# A minibinder against S-adenosylmethionine decarboxylase

The target was the bacterial S-adenosylmethionine decarboxylase proenzyme.

Target sequence: MSPKGYHFIVEASGCGDVIGQVERLQEILVEAAKRANTQVWSVSFHRFPPNGVSGVVVISESHLSVHTWPEAQYMALDIYTCGEHSMPEVAVKYVLEQIGAAHTHITEITRGIDDGDELYYHSFITWEERLKEEDEGK

Starting binder: GKRVARATLIIYVTLKKELSDAELREVLSKKVSKKLARATSPGVRKFYRYILRLLAEGEGGPDLTMRVEKLAKNIYLAIFDWEDN

The predicted pose of the binder on its target:
């Protein structure tokens, strides 16, 4: 069995008010983990003064975590999964939709050992996306 | 307007043996094919398709560049840069 992992590091900006709501963010990230085909083991979400949220969802195959700055409409999200059947990209899409993000910058890192001829495999792709289609000035 | 304006892919692989150019191209194509199969962003998928075309046919798409370096006997670095204009 080869260790492989997918790590998404996500900047989200232009986010809605939900990123300041501890209970709602916890619900969103737990649901995101389920949609990524992972099993939730535990959660820890707390208010970060003055209005931000800091949280982690521990899953059987690693974690999801967030840190938000509602005053800047900004969320830092990271998701690491290492299961063969996990779908972290589905979790990222779900979270971005639920928080109403307008713009995102994403880095996806693939790591570990991919097959028998490799000692190490490490790759990453980085890109930006505009998520709202109309009023760019909002 | 376009959702993805630019993308960069870096592949760093350490192998048990030295590869020929053709063998390296095949390794890269296999890895990018796996990435395409998982990708959900239309722009990222377009980027991966351009890379696969470049690796297979020598010609990928507009504004795609590739740089491949052999860092040691068994270590390779491939960098793909793309701007969707």
């Amino acid at each position: 069995m080869s260790p492989k992992g997918y790590h998404f590091i996500v900047e989200a900006s232009g986010c809605g008010d939900v990123i300041g709501q501890v209970e709602r963010l916890q619900e969103i990230l737990v649901e995101a983990a389920k949609r990524a085909n992972t099993q939730v083991w535990s959660v820890s979400f707390h208010r970060f003064p003055p209005n931000g949220v800091s949280g982690v969802v521990v899953i059987s195959e690693s974690h999801l975590s967030v840190h938000t700055w509602p005053e800047a409409q900004y969320m830092a999200l990271d998701i690491y999964t290492c299961g063969e059947h996990s779908m972290p990209e589905v979790a990222v899409k779900y979270v971005l939709e639920q928080i109403g993000a307008a713009h995102t910058h994403i880095t996806e890192i693939t790591r570990g050992i991919d097959d028998g001829d490799e000692l190490y495999y490490h790759s990453f792709i980085t890109w930006e996306e505009r998520l709202k289609e109309e009023d760019e000035g909002k | 307007g376009k959702r993805v304006a630019r993308a960069t892919l870096i592949i760093y692989v350490t192998l048990k043996k030295e590869l020929s150019d053709a063998e390296l191209r095949e390794v890269l194509s296999k890895k990018v094919s796996k990435k395409l199969a998982r990708a959900t962003s239309p722009g990222v998928r377009k980027f991966y398709r351009y890379i696969l075309r470049l690796l297979a046919e020598g010609e990928g798409g507009p504004d795609l560049t590739m740089r491949v370096e052999k860092l040691a006997k068994n270590i390779y670095l491939a960098i793909f840069d793309w701007e969707d204009n």

Every structure and outcome here reflects how a prediction model saw the interface, and none was measured in a laboratory.

## The first strand and its flanking loops

The first candidate was I10L+V44I. In the starting design, which served as parent, I10 on the binder's first strand paired backbones with target F124 and packed against it, while V44 in the second helix rested on target I125 and W127. Predicted binding was reduced. Both new residues kept those contacts, although binder T14 stopped packing against target Y120. The contacts offered little explanation for the cost of such conservative mutations.

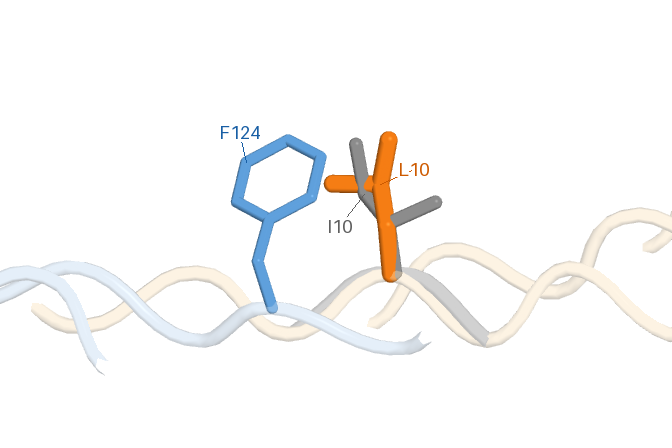
I10L beside target F124, with the old side chain in gray, the new one in orange and the target in blue. Throughout, dashed lines are the polar contacts of just the one model drawn; the text counts only contacts that most of the models share.

G1Y+K16Y changed the loops at either end of that strand. G1 only grazed target R130, whereas K16 hydrogen-bonded to the backbone of target G116 and D117 and lay against D117 and L119. The candidate ranked worse. Y1 merely brushed target E133, and Y16 kept only the packing on target L119. Contacts came and went elsewhere, but the lost hydrogen bonds to the target loop were a plausible cause.

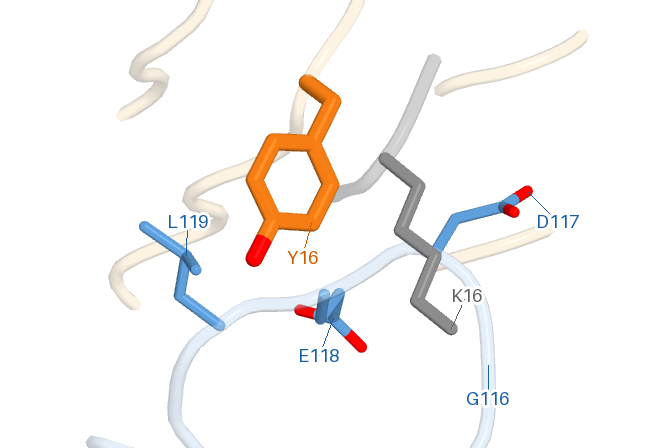
K16Y with target G116, D117, E118 and L119.

## The helices and neighboring loops

Next came R38E+S41T. R38, in the first helix, packed against target Y6, bonded to the backbone of target S86 and formed a salt bridge with target E89. S41, in the following loop, hydrogen-bonded to target E129. The pair was predicted to be deleterious. E38 made only a hydrogen bond to target Y6, and T41 hardly reached the target. Placing an acid near target E89 was probably unfavorable, though the lost serine bond may also have mattered.

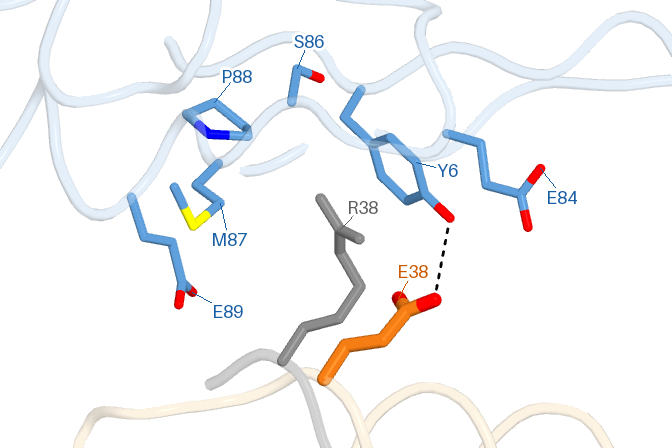
R38E with target Y6, E84, S86 and E89.

K16G+V44M removed the lysine side chain that lay along target G116, D117 and L119, and lengthened the residue resting on target I125 and W127. This candidate was far less likely to bind, by the model. It could not be placed reliably, so there were no new contacts to interpret. Glycine may have loosened the loop, or methionine may have crowded the helix.

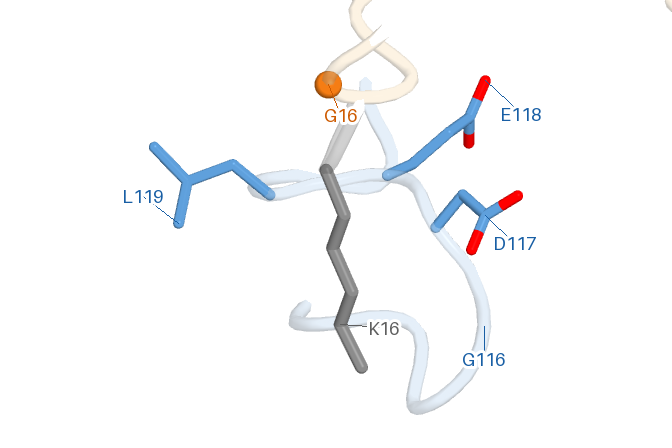
K16G with the target loop from G116 to L119.

In K31I+T40V, the first mutation replaced a helix lysine that formed salt bridges with target D114 and E118 and leaned on target Y121. The second replaced a loop threonine that scarcely met target E89. Predicted binding was much stronger, and this candidate became the parent.

I31 gave up the salt bridges but stayed against target Y121, while V40 packed against target E89 and bonded to it through its backbone. Binder L15 and V27 settled onto target L119 as binder T14 released it. Exposed salt bridges often yield little because water competes for both partners, so a nonpolar cluster around target L119 and Y121 may have been worth more. Neither mutation was tested alone.

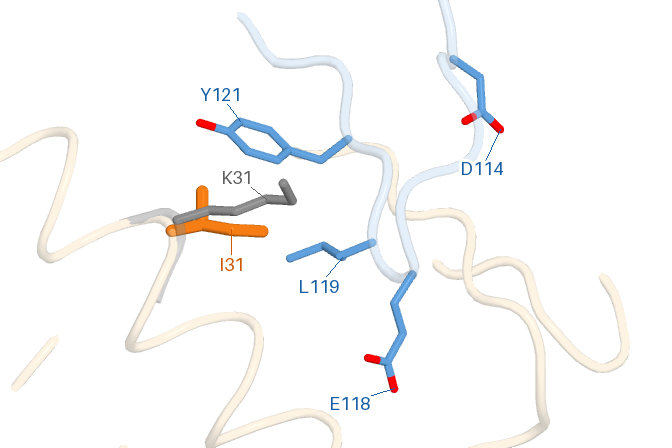
K31I with target D114, E118, L119 and Y121.

L9Y+R38H was made on this new parent. Strand residue L9 lay against target I125, and R38 now packed against and hydrogen-bonded to target Y6, also reaching the backbone of target E84 and S86. The candidate ranked far worse. Y9 covered target F124 and I125, but H38 only skimmed target E89. Histidine, shorter and mostly uncharged, probably could not sustain the arginine's network, and the bulky tyrosine may have added strain.

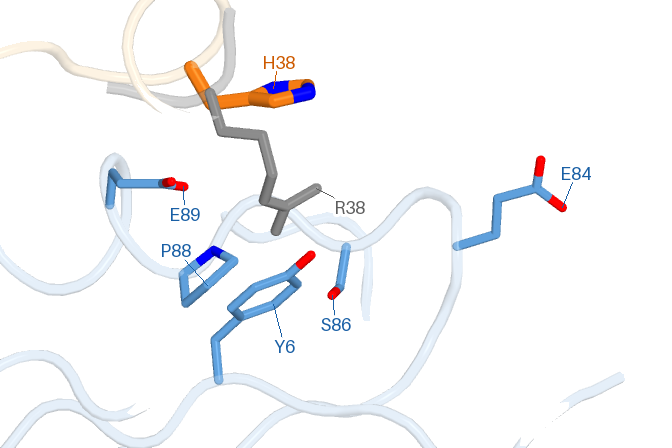
R38H with target Y6, E84, S86, P88 and E89.

R6P+R38H combined the same replacement of R38 with a proline at binder R6, whose backbone paired with target E128. Predicted binding was greatly reduced. H38 packed against target Y6 without the arginine's hydrogen bonds, and P6 lost the strand pairing, as expected of a residue with no amide hydrogen. Either loss could have accounted for the result.

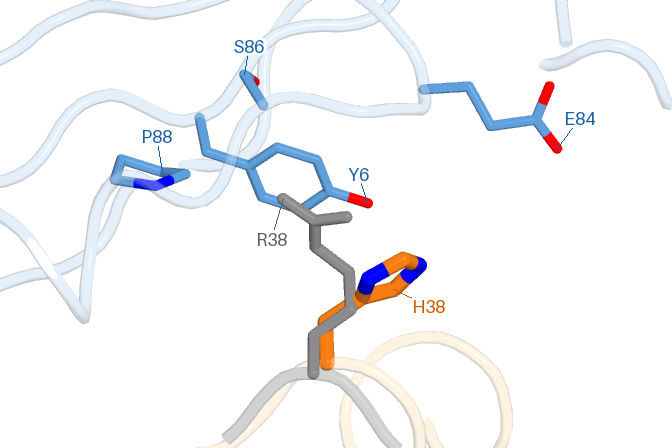
R38H with target Y6, E84, S86 and P88.

R3E+I31R altered R3, whose backbone paired with target R130, and I31, which sat on target Y121. The combination was predicted to be strongly deleterious. E3 held no stable contact. R31 kept the packing and bridged to target D114, but came close to the positive charge of target K4, and binder L15 and V27 left target L119. Repulsion, a disrupted nonpolar cluster and a frayed strand end may all have contributed.

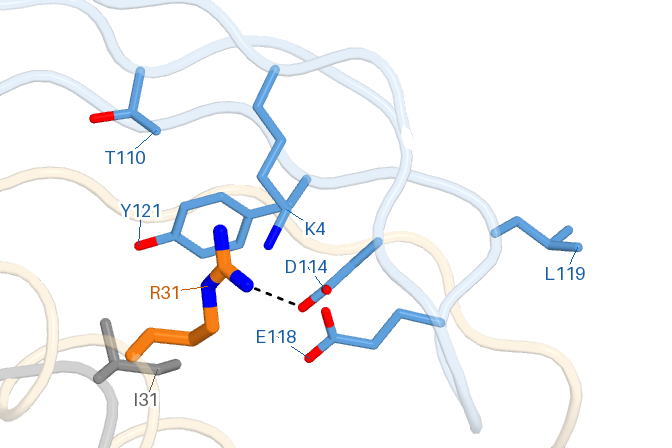
I31R with target K4, D114, L119 and Y121.

## Along the paired strands

R3W+K16W put tryptophans in place of R3, the backbone partner of target R130, and K16, which in this parent bonded to the backbone of target G116 and touched target E118. Predicted binding was much weaker. W3 lay against target R130 without pairing, and W16 exchanged the G116 bond for one to the backbone of target E118, packing there and on target Y120. Added aromatic surface apparently did not make up for the original hydrogen bonds.

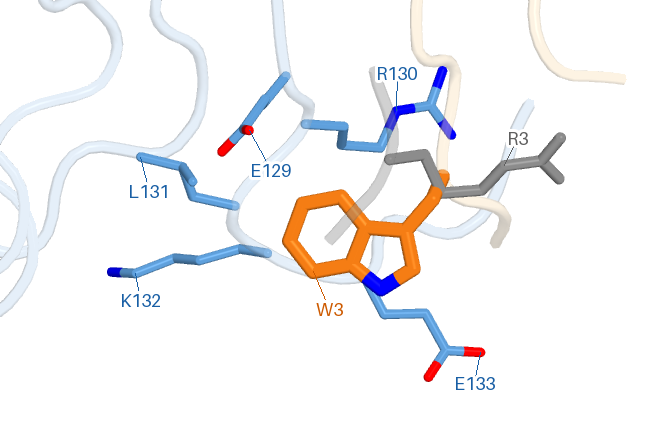
R3W with the target segment from E129 to E133.

R3D+K35R again changed the partner of target R130, along with helix residue K35, which hydrogen-bonded to target S123. The candidate ranked worse. R35 kept that bond and added a salt bridge with target E108 and packing on target S123 and F124. However, D3 lost its pairing, and binder R38 lost its hydrogen bonds to target Y6 and S86. Those losses seemed to outweigh the richer contacts at position 35.

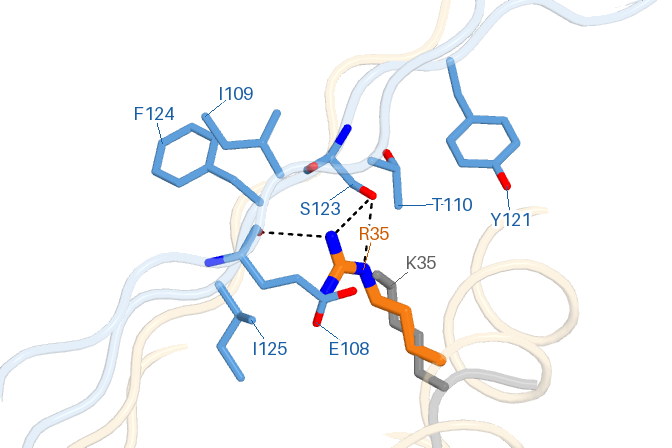
K35R with target E108, S123 and F124.

T8F+S41Y introduced aromatic rings at T8, which paired backbones with target T126, and at S41, which bonded to target E89 through its backbone and also to target E129. By the model, binding became far less likely. No dependable arrangement of the complex emerged. One guess was that tyrosine could not fit where the small serine had sat, but the phenylalanine could not be excluded.

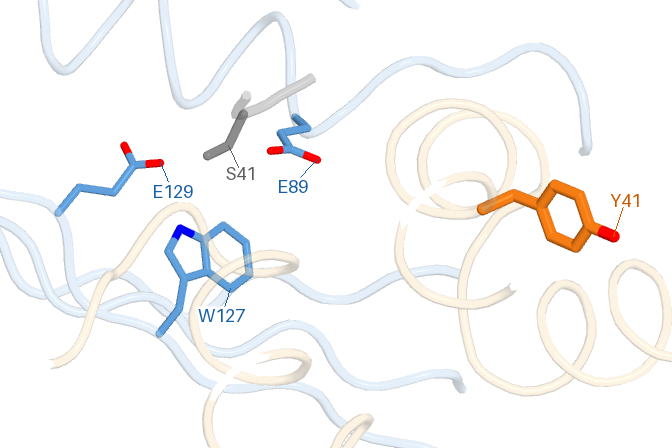
S41Y, with the variant laid onto the parent's pose, beside target E89, W127 and E129.

I11H+K16H replaced I11, which packed against target Y121 and S123, and K16, which contacted target G116 and E118. Predicted binding was sharply reduced. Both histidines made only glancing contact, H11 with target H122 and S123, and H16 with target D117 and E118. A flat, polar ring probably substituted poorly both for the branched isoleucine and for the long, flexible lysine.

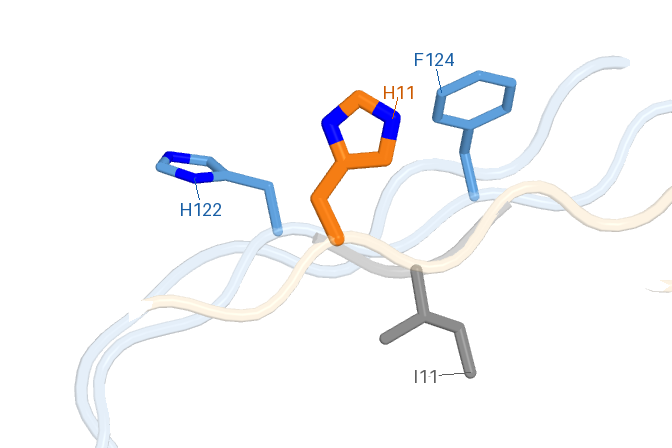
I11H, with the old binder laid onto the new pose, beside target H122 and F124.

I10T+V44L changed I10, which paired with and packed against target F124, and V44, which now rested on target W127. The candidate ranked far worse. The contacts did not explain this, since T10 kept its interactions and L44 even added target I125. The smaller, polar threonine may have covered the phenylalanine ring less well, or leucine may have fitted awkwardly.

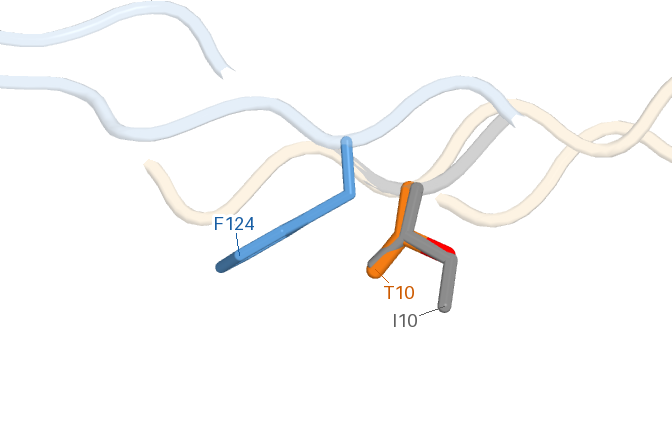
I10T beside target F124.

## The loop between the helices

A7G+V40R altered A7, a strand residue in faint contact with target T126 and W127, and V40, which packed against and bonded to target E89. The pair was predicted to be highly deleterious. R40 kept those interactions and reached target M87, but formed no salt bridge. Despite some gains elsewhere, binder R38 lost its bond to target S86, and binder S41 its bond to target E129. Arginine may have displaced its neighbors, and glycine tends to destabilize strands.

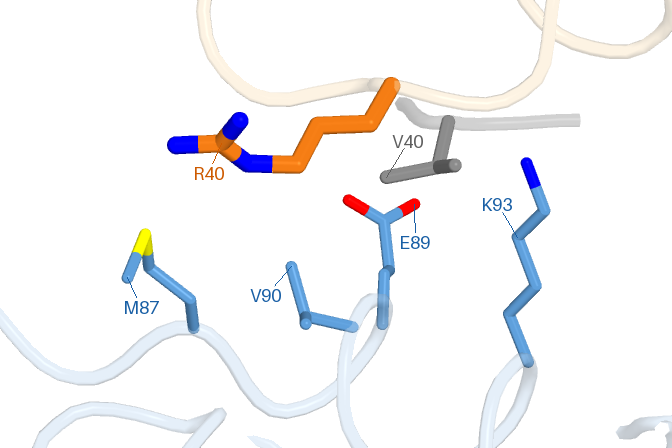
V40R with target M87, E89, V90 and K93.

L15E+S41H replaced the loop leucine lying on target L119 and the serine that bonded to target E89 and E129. Predicted binding was far weaker. E15 still touched target L119, and H41 kept the bond to target E129 but lost the one to E89. The binder strand also lost packing on target Y120 and Y121. A negative charge likely suited neither the target leucine nor the acidic loop around it, and histidine may have been too large at position 41.

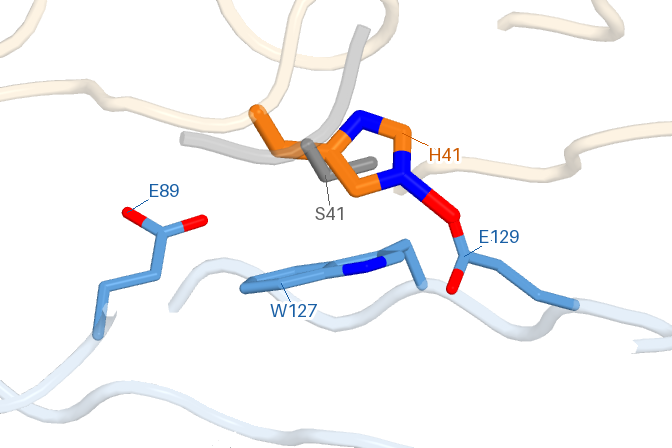
S41H with target E89, W127 and E129.

## Strand side chains and the amino terminus

I10F+Y12K changed neighbors on the same face of the strand. I10 paired with and packed against target F124, while Y12 made only backbone contact with target H122. Predicted binding was improved, and the candidate became the parent. F10 and K12 kept the same contacts, leaving the cause uncertain. Phenylalanine may have matched the target's aromatic ring better, or lysine may have suited a position where tyrosine was not packing against the target.

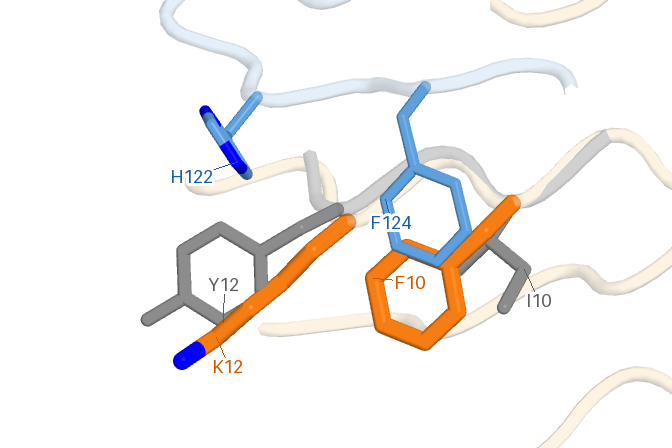
I10F+Y12K with target H122 and F124.

On that background, K2R+T14I replaced K2, which just brushed target R130, and T14, the backbone partner of target Y120. The pair was predicted to be neutral, so the parent was kept. R2 bonded to the backbone of target L96 and A101 and lay against target E129 and L131, while I14 kept its pairing and added packing on target Y120. The cost of ordering a flexible terminus may have offset the extra contacts.

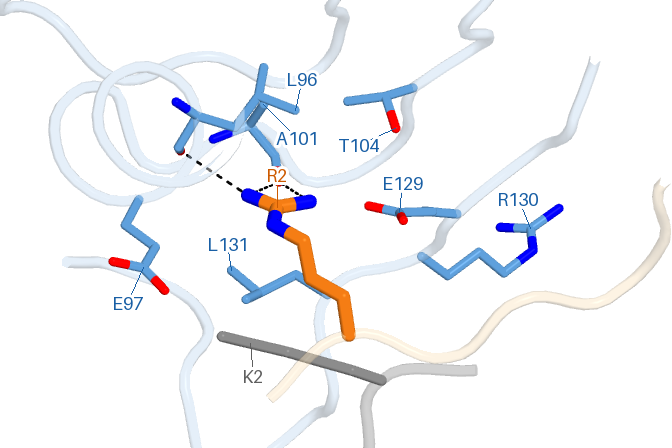
K2R with target L96, A101, E129 and L131.

T8L+I11T altered T8, paired with target T126, and I11, packed against target Y121 and S123. Predicted binding was essentially unchanged, and the mutations were not carried forward. L8 kept the pairing and added packing on target F124 and T126, and T11 preserved the isoleucine's contacts, perhaps because it shares the branched shape that histidine lacked. Target E89 gained a salt bridge with binder R38 but lost its bonds to binder V40 and S41, so gains and losses may have cancelled.

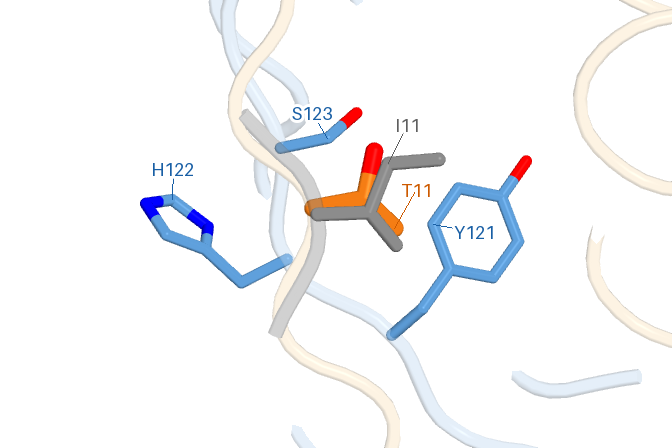
I11T with target Y121, H122 and S123.

K2Y+L9N replaced the lysine in slight contact with target R130 and the leucine lying against target I125. The candidate ranked worse. Y2 packed against target K93, E129 and L131, and N9 stayed on target I125 while hydrogen-bonding to target S123. Binder I11, however, lost its packing on target Y121 and S123, and binder V40 its bond to target E89. A polar amide may have unsettled this largely nonpolar face of the strand.

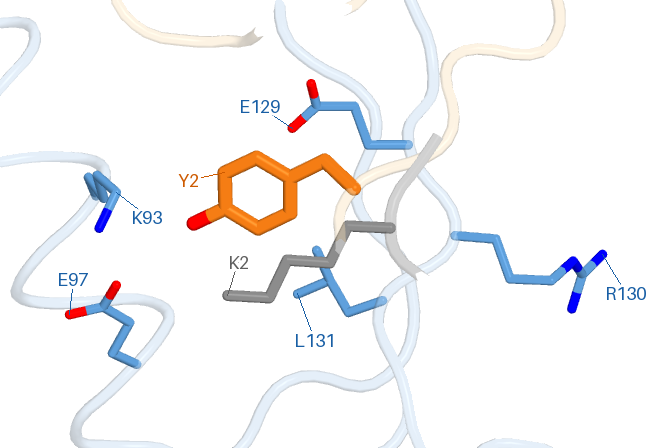
K2Y with target K93, E129, R130 and L131.

## The interface as a whole

The best design was K31I+T40V+I10F+Y12K. It ranked far better than the starting binder, and its interface was predicted with confidence.

Final binder: GKRVARATLFIKVTLKKELSDAELREVLSKIVSKKLARAVSPGVRKFYRYILRLLAEGEGGPDLTMRVEKLAKNIYLAIFDWEDN

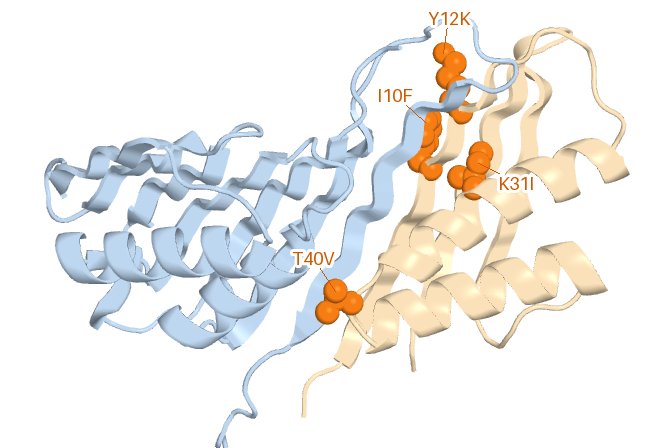
The whole final complex, with the target in pale blue, the binder in pale orange and the side chains that differ from the start as orange spheres.

The predictions favored a binder strand, running from position 3 to 14, whose backbone paired with the target strand from R130 back to Y120. Nonpolar side chains surrounded that pairing: F10 on target F124, I11 and I31 on target Y121, L15 and V27 on target L119, V44 on target W127, and L9, F47 and Y48 on target I125. At the edges, they favored arginine at 3, lysine at 16 for the backbone of target G116, and arginine at 38 against target Y6. The loop facing target E89 and E129 ranked best with a compact valine at 40 and a small, hydrogen-bonding serine at 41.

Because mutations always came in pairs, preferences at single positions remained inferences. With that caution, the predictions favored avoiding proline or glycine in the strand, charge at 15 and 31, bulk at 40 and 41, anything larger than valine at 44, and shorter replacements for R38. They gave no evident reward for extra contacts at the amino terminus, and favored keeping the strand paired and its nonpolar neighbors closely packed.